The target is a DUF2507 domain-containing protein from Bacillales.

Target sequence: MLNTPSPTISSFGYEIIRDHVLSSVLGKHEDEVLYWAGKDLARKFPCKTQGELIAFFADACWGTLELIKESKDGRIFHLTNDPELLQIKQRSFRLEAGFIAEQIQLANGYLTECYDEKREKQQYIMFTVKWDVKERIIQTIPTE

Starting minibinder: MVRLTKEEAEKYKALLSEAMDKIVQKIRDARGKEGYLEIKARLQAEYFSYLGAYININLALKNKPYLIGDMTFSFLKAVF

Structure prediction before any mutation:
């Protein structure tokens, strides 16, 4: 339920967990674990439409997600934020990539992956979403 | 608790990372094949077993003495 106001915390508190604790614990495997965690997170907070996905990014204070291009088998998004909040050098955006991939996969029913690329000079992250129209998946409803 | 030398801990860390990377590659190689979701689920479970040991080793290397739990050590001996 994302429409209920949440209390606020300082960005430093978020940065401690996101940018320091995760890397300290996971080491070089942070990116792969975060991608899978992002997919799990998407199932906990489903976004049925692209508009809901964009709204979730704003509500979660992940930033402004903008659709740049859409094709038959893919989409490109850009993520921007206030410069002091983006933390583009330090942060792994694999969490967001996994979240996007799973939300789009759940919506279209095709095996979907998302790649992220940091554009540090321009201060945005490019997410490239691709799905395989030949690979339908069986969507399961958790029963446990 | 089991005490490791720094060399032993670093060796296990490298072996764990190598095994985890191979599992990721196996998942990628299974994409597009029949049964992909089941294969992925089984490989992810194996990955998480290695990750548990990796986290123990990675944190143990922060300060002397380099201690890991008995269960983690038993896992490492069984696998490597």
């Amino acid at each position: 339920m994302l429409n209920t106001p949440s209390p606020t915390i300082s960005s430093f508190g978020y940065e401690i967990i996101r940018d320091h604790v995760l890397s300290s614990v996971l080491g070089k495997h942070e990116d792969e674990v975060l991608y899978w965690a992002g997919k799990d997170l998407a199932r906990k907070f489903p976004c049925k439409t692209q508009g809901e996905l964009i709204a979730f990014f704003a509500d979660a204070c992940w930033g402004t997600l903008e659709l740049i291009k859409e094709s038959k088998d893919g989409r490109i998004f850009h993520l921007t934020n206030d410069p002091e909040l983006l933390q583009i050098k330090q942060r792994s955006f694999r969490l967001e990539a996994g979240f996007i991939a799973e939300q789009i996969q759940l919506a279209n029913g095709y095996l979907t992956e998302c790649y992220d690329e940091k554009r540090e000079k321009q201060q945005y992250i490019m997410f490239t979403v691709k799905w395989d129209v030949k690979e339908r998946i069986i969507q399961t409803i958790p029963t446990e | 608790m089991v005490r490791l030398t720094k060399e032993e801990a670093e060796k296990y860390k490298a072996l764990l990372s190598e095994a985890m990377d191979k599992i990721v590659q196996k998942i990628r190689d299974a994409r597009g094949k029949e049964g992909y979701l089941e294969i992925k689920a089984r490989l992810q479970a194996e990955y998480f077993s290695y990750l548990g040991a990796y986290i123990n080793i990675n944190l143990a290397l922060k300060n002397k003495p380099y201690l890991i739990g008995d269960m983690t050590f038993s896992f490492l001996k069984a696998v490597f």

Every structure and outcome here is a model's prediction about the interface, and none is a laboratory measurement.

Mutant 1 makes the binder substitutions K40E+L67E and is favored by the calculation over the starting design. Binder Lys40, in helix 2, sits close to target Lys39, placing like charges together. Glu40 removes that pairing and only grazes target Trp36. Loop position 67 has no lasting contact with the target in either form. Relief of repulsion is a plausible explanation, though neither substitution is tested alone. Both carry forward in the running best.

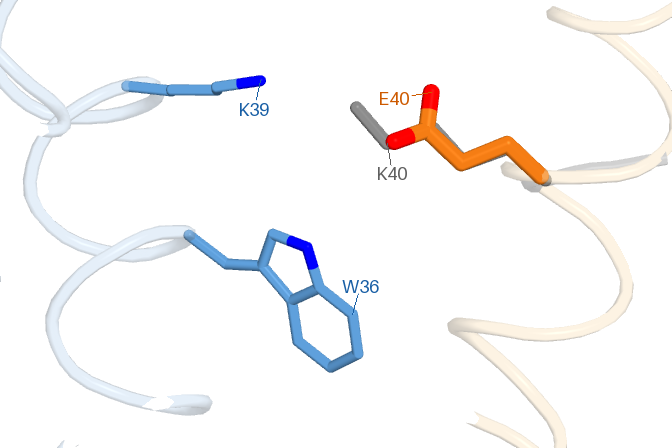
K40E beside target Trp36 and Lys39, with the old side chain in gray, the new one in orange and target residues in blue. Each close-up shows one of several predicted models, with close polar atoms joined by dashes; a bond that most other predictions lack is treated as absent in the text.

Mutant 2, Y54F+K62R, is a poorer predicted binder than the running best and is dropped. Both positions are in binder helix 2. Phe54 lacks the tyrosine hydroxyl but still rests against target His29. Arg62 forms a hydrogen bond to the backbone of target Ser24, a residue that Lys62 only brushes. These contacts do not explain the decline.

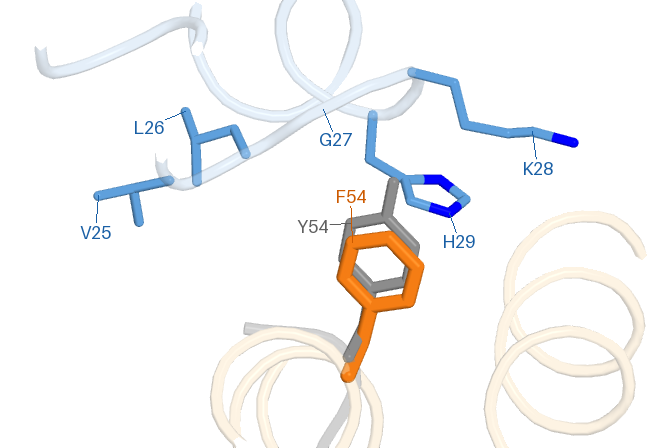
Y54F with the target stretch from Val25 to His29.

With S17D+K62Q, mutant 3 comes out about level with the running best. In binder helix 1, Asp17 keeps the serine's hydrogen bond to target His29 and adds packing against target Lys28. Binder Gln62 hydrogen-bonds to the backbone of target Ser24, and the unchanged binder Tyr47 gains a hydrogen bond to target His29. The added contacts bring no clear net benefit, and neither substitution is kept.

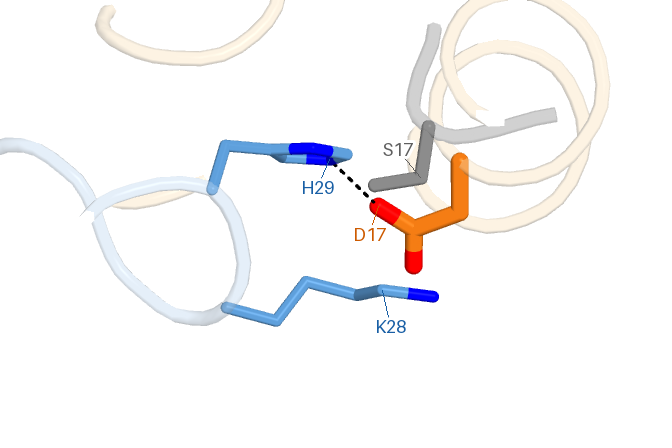
S17D next to target Lys28 and His29.

Mutant 4 carries M20F+Y47I, and the calculation strongly disfavors it. In the running best, binder Met20 in helix 1 lies against target His29, and binder Tyr47 in helix 2 lies against target Trp36. The mutant cannot be placed reliably on the target, so its contacts are unknown. A rigid ring may fit badly where flexible methionine sits, or the short, branched isoleucine may fail to replace an aromatic surface. The running best stands.

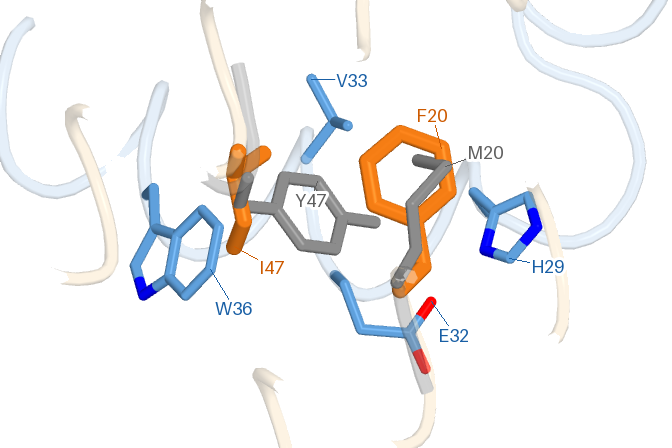
Y47I and M20F laid onto the earlier design's pose, with target His29, Glu32, Val33 and Trp36.

S17D+P65N makes mutant 5 a better predicted binder. Binder Asp17 again packs against target Lys28 while holding the hydrogen bond to target His29, and binder Tyr47 again gains its own bond to that histidine. An acidic side chain is a reasonable neighbor for lysine and histidine. However, the same changes appear in mutant 3 without a gain, and binder loop position 65 stays off the target as either proline or asparagine, so the contacts leave the difference unexplained. Both substitutions join the running best.

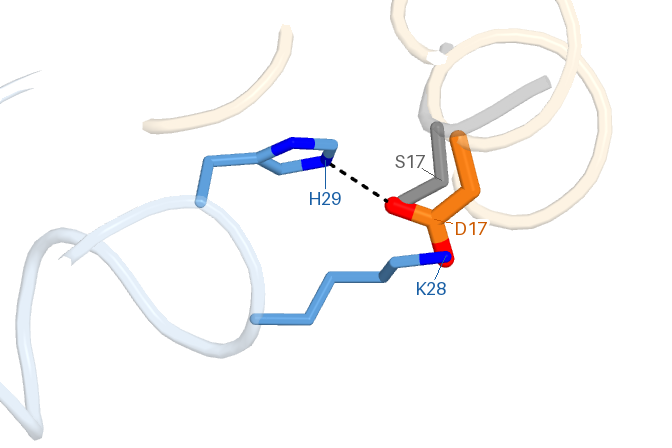
S17D with target Lys28 and His29.

Mutant 6, V24R+Y47F, is a far poorer predicted binder. In binder helix 1, Val24 packs against target Glu32. Arg24 keeps that contact, adds a salt bridge to it and reaches target Trp36. Binder Phe47 lies against target His29, Val33 and Trp36, but has no hydroxyl for the hydrogen bond to His29.

Further along binder helix 2, Leu51 shifts from target Val33 to target Leu26, Tyr54 loses its packing against target Leu26, and Asn58 loses its bond to the backbone of target Ser24. The pair seems to disturb how the helix sits, at a cost the new salt bridge does not repay. It is discarded.

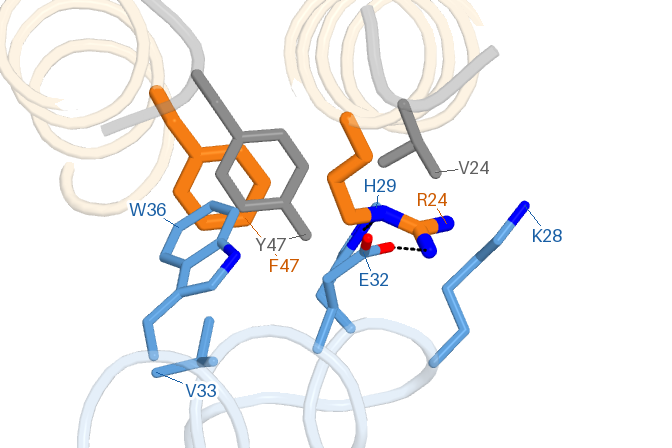
Y47F and V24R among target Lys28, His29, Glu32, Val33 and Trp36.

Y54A+K62Q, mutant 7, is heavily disfavored by the calculation. The ring of binder Tyr54 covers target Leu26 and His29, whereas Ala54 scarcely reaches the histidine. Binder Gln62 replaces the lysine's packing against target Ser24 with hydrogen bonds to that residue's backbone and side chain. Since K62Q does no evident harm in mutant 3, the missing ring is the likelier cause. Neither substitution carries forward.

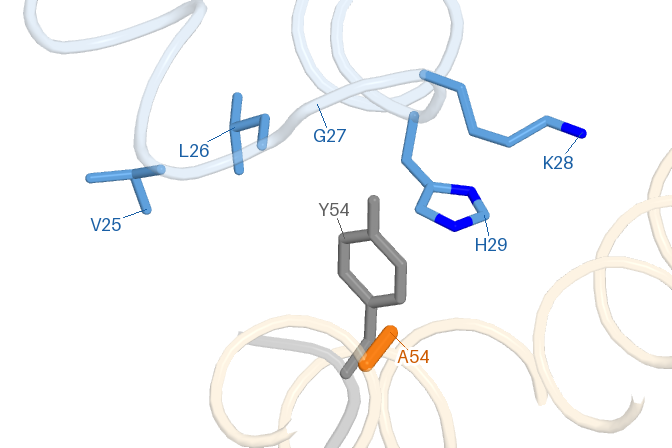
Y54A facing target Val25, Leu26, Gly27, Lys28 and His29.

Mutant 8 combines E40F+F48D in binder helix 2 and is a much poorer predicted binder. Glu40 lightly touches target Trp36 and Lys39, and Phe40 manages only a glancing contact with Trp36. Binder Phe48 packs against that tryptophan, while Asp48 holds no stable contact. Exchanging an aromatic ring for a short, charged group probably leaves part of the indole uncovered, and the new ring at position 40 does not appear to make up for it. The running best is unchanged.

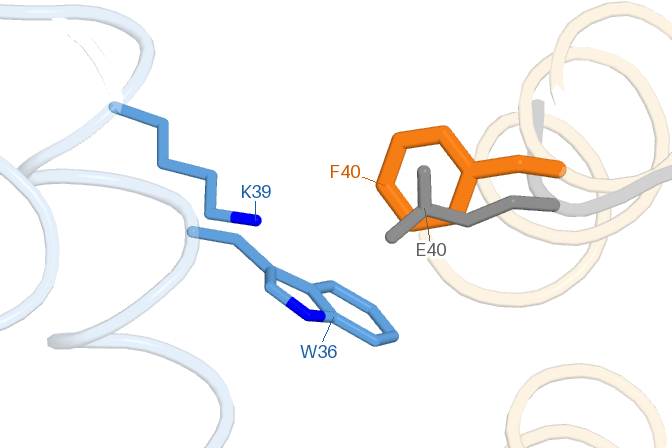
E40F near target Trp36 and Lys39.

For mutant 9, Y47W+K62R, the calculation is strongly unfavorable. Binder Tyr47 packs against target Glu32 and Trp36 and hydrogen-bonds to target His29. Trp47 spreads across target His29, Glu32, Val33 and Trp36 but loses the hydrogen bond. Binder Arg62 only skims target Ser24, against which Lys62 packs. Tyrosine's size and hydroxyl may matter more than broad coverage, although K62R also appears in the disfavored mutant 2 and could share the blame. Both are set aside.

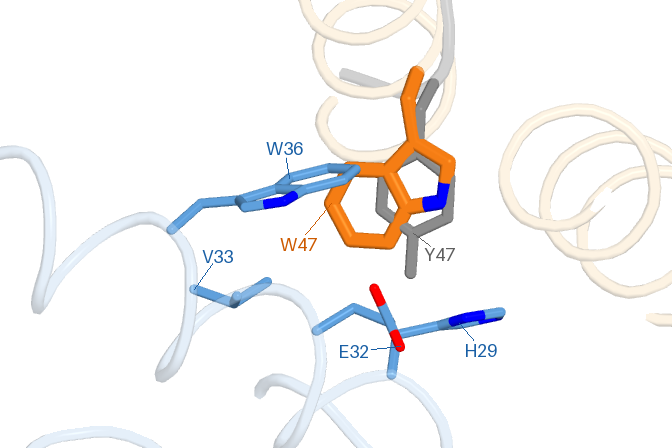
Y47W with target His29, Glu32, Val33 and Trp36.

Mutant 10 introduces D17E+V24M in binder helix 1 and is a far poorer predicted binder. In the running best, Asp17 contacts target Lys28 and His29, and Val24 rests against target Glu32. The mutant yields no trustworthy bound arrangement to compare. Both substitutions preserve the general chemistry while lengthening the side chain, which suggests limited room at one or both positions. Neither is kept.

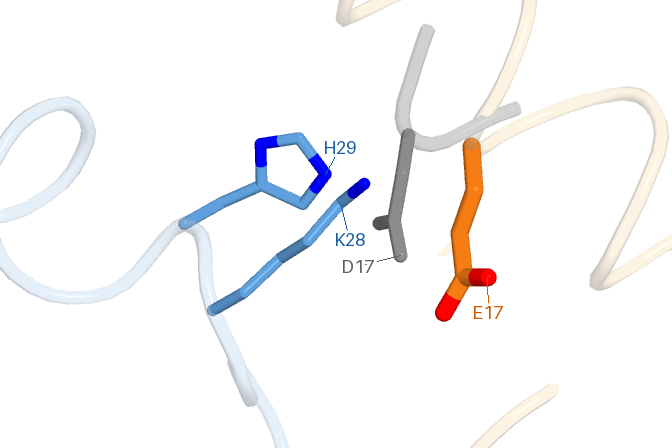
D17E beside target Lys28 and His29.

Mutant 11, N56P+K62Q, is favored by the calculation. Where binder Lys62 simply packs against target Ser24, the amide of Gln62 hydrogen-bonds to both its backbone and its side chain. Binder Tyr54 gains a hydrogen bond to the backbone of target Lys28, while binder Asn58 loses its bond to the backbone of target Val25.

Binder position 56 makes no persistent target contact before or after. It lies in helix 2, where proline could bend the backbone and adjust how nearby residues meet the target. That is an inference, and the gain belongs to the pair, particularly as K62Q brings no net gain with its earlier partners. Both enter the running best.

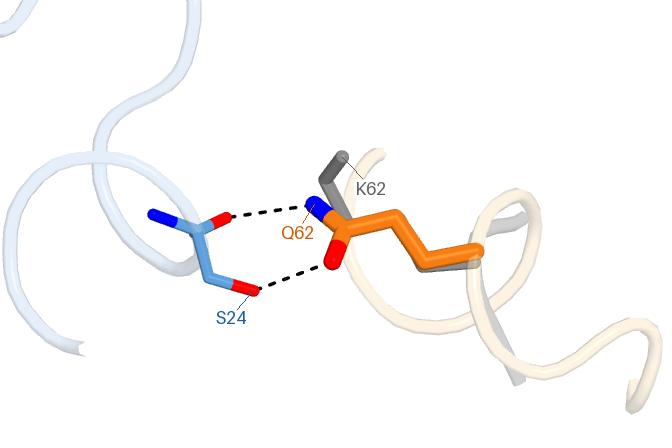
K62Q next to target Ser24.

G32A+L51F leaves mutant 12 a much poorer predicted binder. Binder Gly32, in the loop between the helices, brushes target Glu135, and Ala32 loses even that. In helix 2, Phe51 packs against target Leu26 and Val33, which Leu51 hardly reaches, and binder Tyr47 also picks up target Val33. However, binder Arg31 now sits near the like charge of target Lys39, and binder Gln62 loses its bond to the side chain of target Ser24. The larger ring may displace the binder, or the loop may need glycine's flexibility. The running best stays.

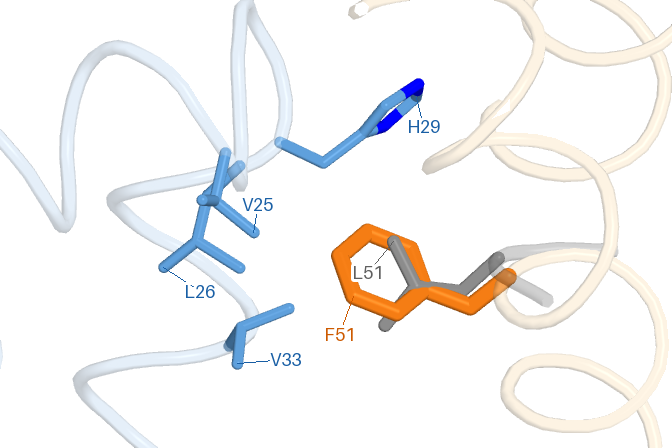
L51F among target Val25, Leu26, His29 and Val33.

Mutant 13, L15K+A45R, is neither favored nor disfavored to any clear degree. Binder position 15 in helix 1 and position 45 in helix 2 have no sustained contact with the target before or after. The result fits sites outside the interface that tolerate long, charged side chains. The substitutions are not retained.

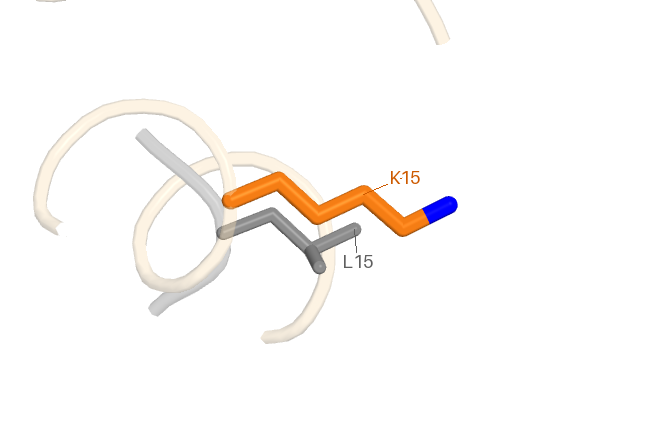
L15K, with no target residue close enough to be drawn.

With E40S+Y54F, mutant 14 is about as good a predicted binder as the running best. Binder Ser40 gives up the glutamate's faint contacts with target Trp36 and Lys39. Binder Phe54 still covers target Leu26 and His29 but loses the bond to the backbone of target Lys28, while binder Asn58 regains its bond to the backbone of target Val25. Set beside mutant 7, this suggests that the ring at position 54 matters more than its hydroxyl. Position 40 does not seem to need a negative charge. The running best keeps Glu40 and Tyr54.

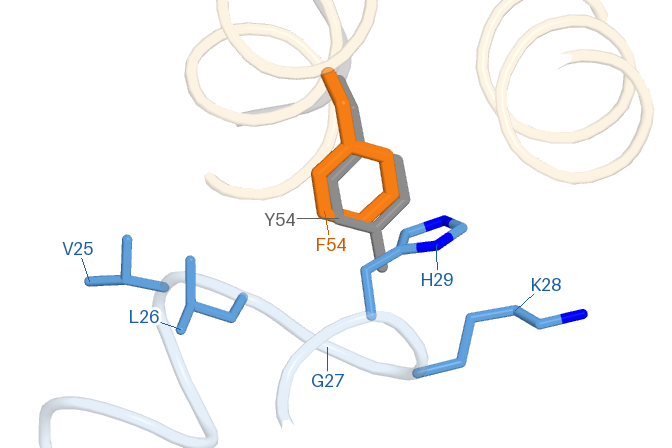
Y54F alongside target residues Val25 through His29.

Mutant 15 pairs D21Y+Y47Q, which the calculation strongly disfavors. Binder Asp21 in helix 1 forms a salt bridge with target Lys28, whereas Tyr21 finds no regular partner. Binder Gln47 only grazes target Glu32, losing the tyrosine's bond to target His29 and its packing against target Trp36. Binder Tyr54 also loses its bond to the backbone of target Lys28. New salt bridges, from binder Asp17 to target Lys28 and from binder Glu40 to target Lys39, apparently cannot offset these losses. The pair is dropped.

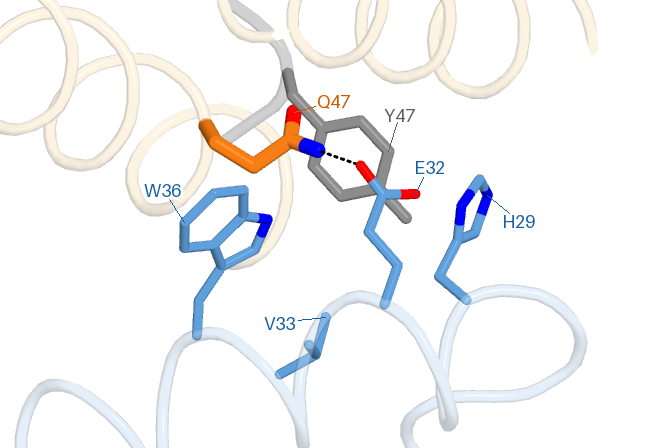
Y47Q facing target His29, Glu32, Val33 and Trp36.

R31E+Y36H, mutant 16, gives a far poorer predicted binder. Binder loop residue Arg31 packs against target Glu113 and forms a salt bridge with it. Glu31 instead puts a negative charge near that glutamate, although it pairs with target Lys39. In binder helix 2, Tyr36 lies against target Leu111, while the smaller, more polar His36 only brushes target Ile137, Ile138 and Gln139. Charge repulsion and lost hydrophobic packing could both contribute. Neither substitution is kept.

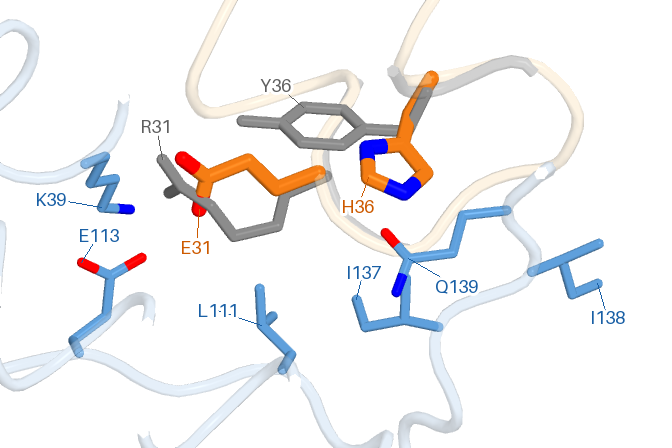
R31E and Y36H, with the old binder laid onto the new pose, near target Lys39, Leu111, Glu113 and Ile137 to Gln139.

The overall best is mutant 11, which carries S17D+K40E+N56P+K62Q+P65N+L67E. It is a far better predicted binder than the starting design, and its interface is modelled with confidence.

Final sequence: MVRLTKEEAEKYKALLDEAMDKIVQKIRDARGKEGYLEIEARLQAEYFSYLGAYIPINLALQNKNYEIGDMTFSFLKAVF

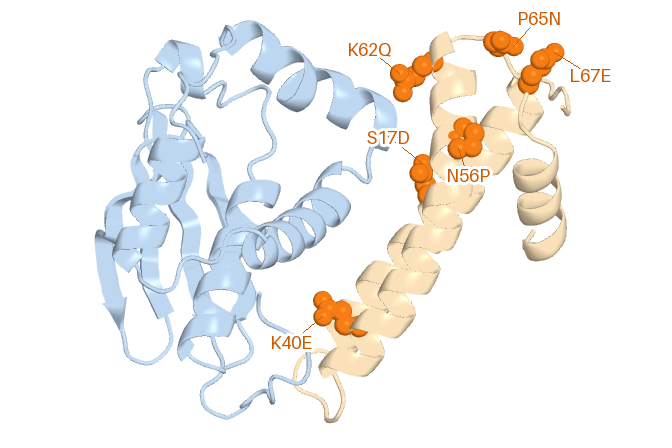
The whole final complex, with the target in pale blue, the binder in pale orange and the side chains that differ from the start as orange spheres.

Against this target, the predictions favor an aromatic face on binder helix 2. Binder Tyr47 links target His29 and Trp36, and every mutant replacing it, whether with isoleucine, phenylalanine, tryptophan or glutamine, is strongly disfavored, though always alongside another substitution. The favored designs also keep binder Phe48 against target Trp36, a ring at binder position 54 over target Leu26 and His29, and binder Tyr36 against target Leu111. Binder Ile27 and Gln44 add cover on target Trp36, and binder Met20 on target His29.

Around that core, the predictions favor matched charges: binder Asp21 with target Lys28, binder Arg28 with target Glu32, and binder Arg31 with target Glu113. Binder position 17 suits a short hydrogen-bonding side chain, position 24 a compact one, and position 40 an acidic or small neutral one. Amides at binder positions 58 and 62 hold target Ser24, with Gln62 favored in company with Pro56.

As far as paired substitutions can show, the calculation disfavors like charges near target Lys39 or Glu113, removal of the binder's interface rings, and extra bulk at binder positions 17, 20, 24, 47 or 51, even where a larger side chain touches more of the target.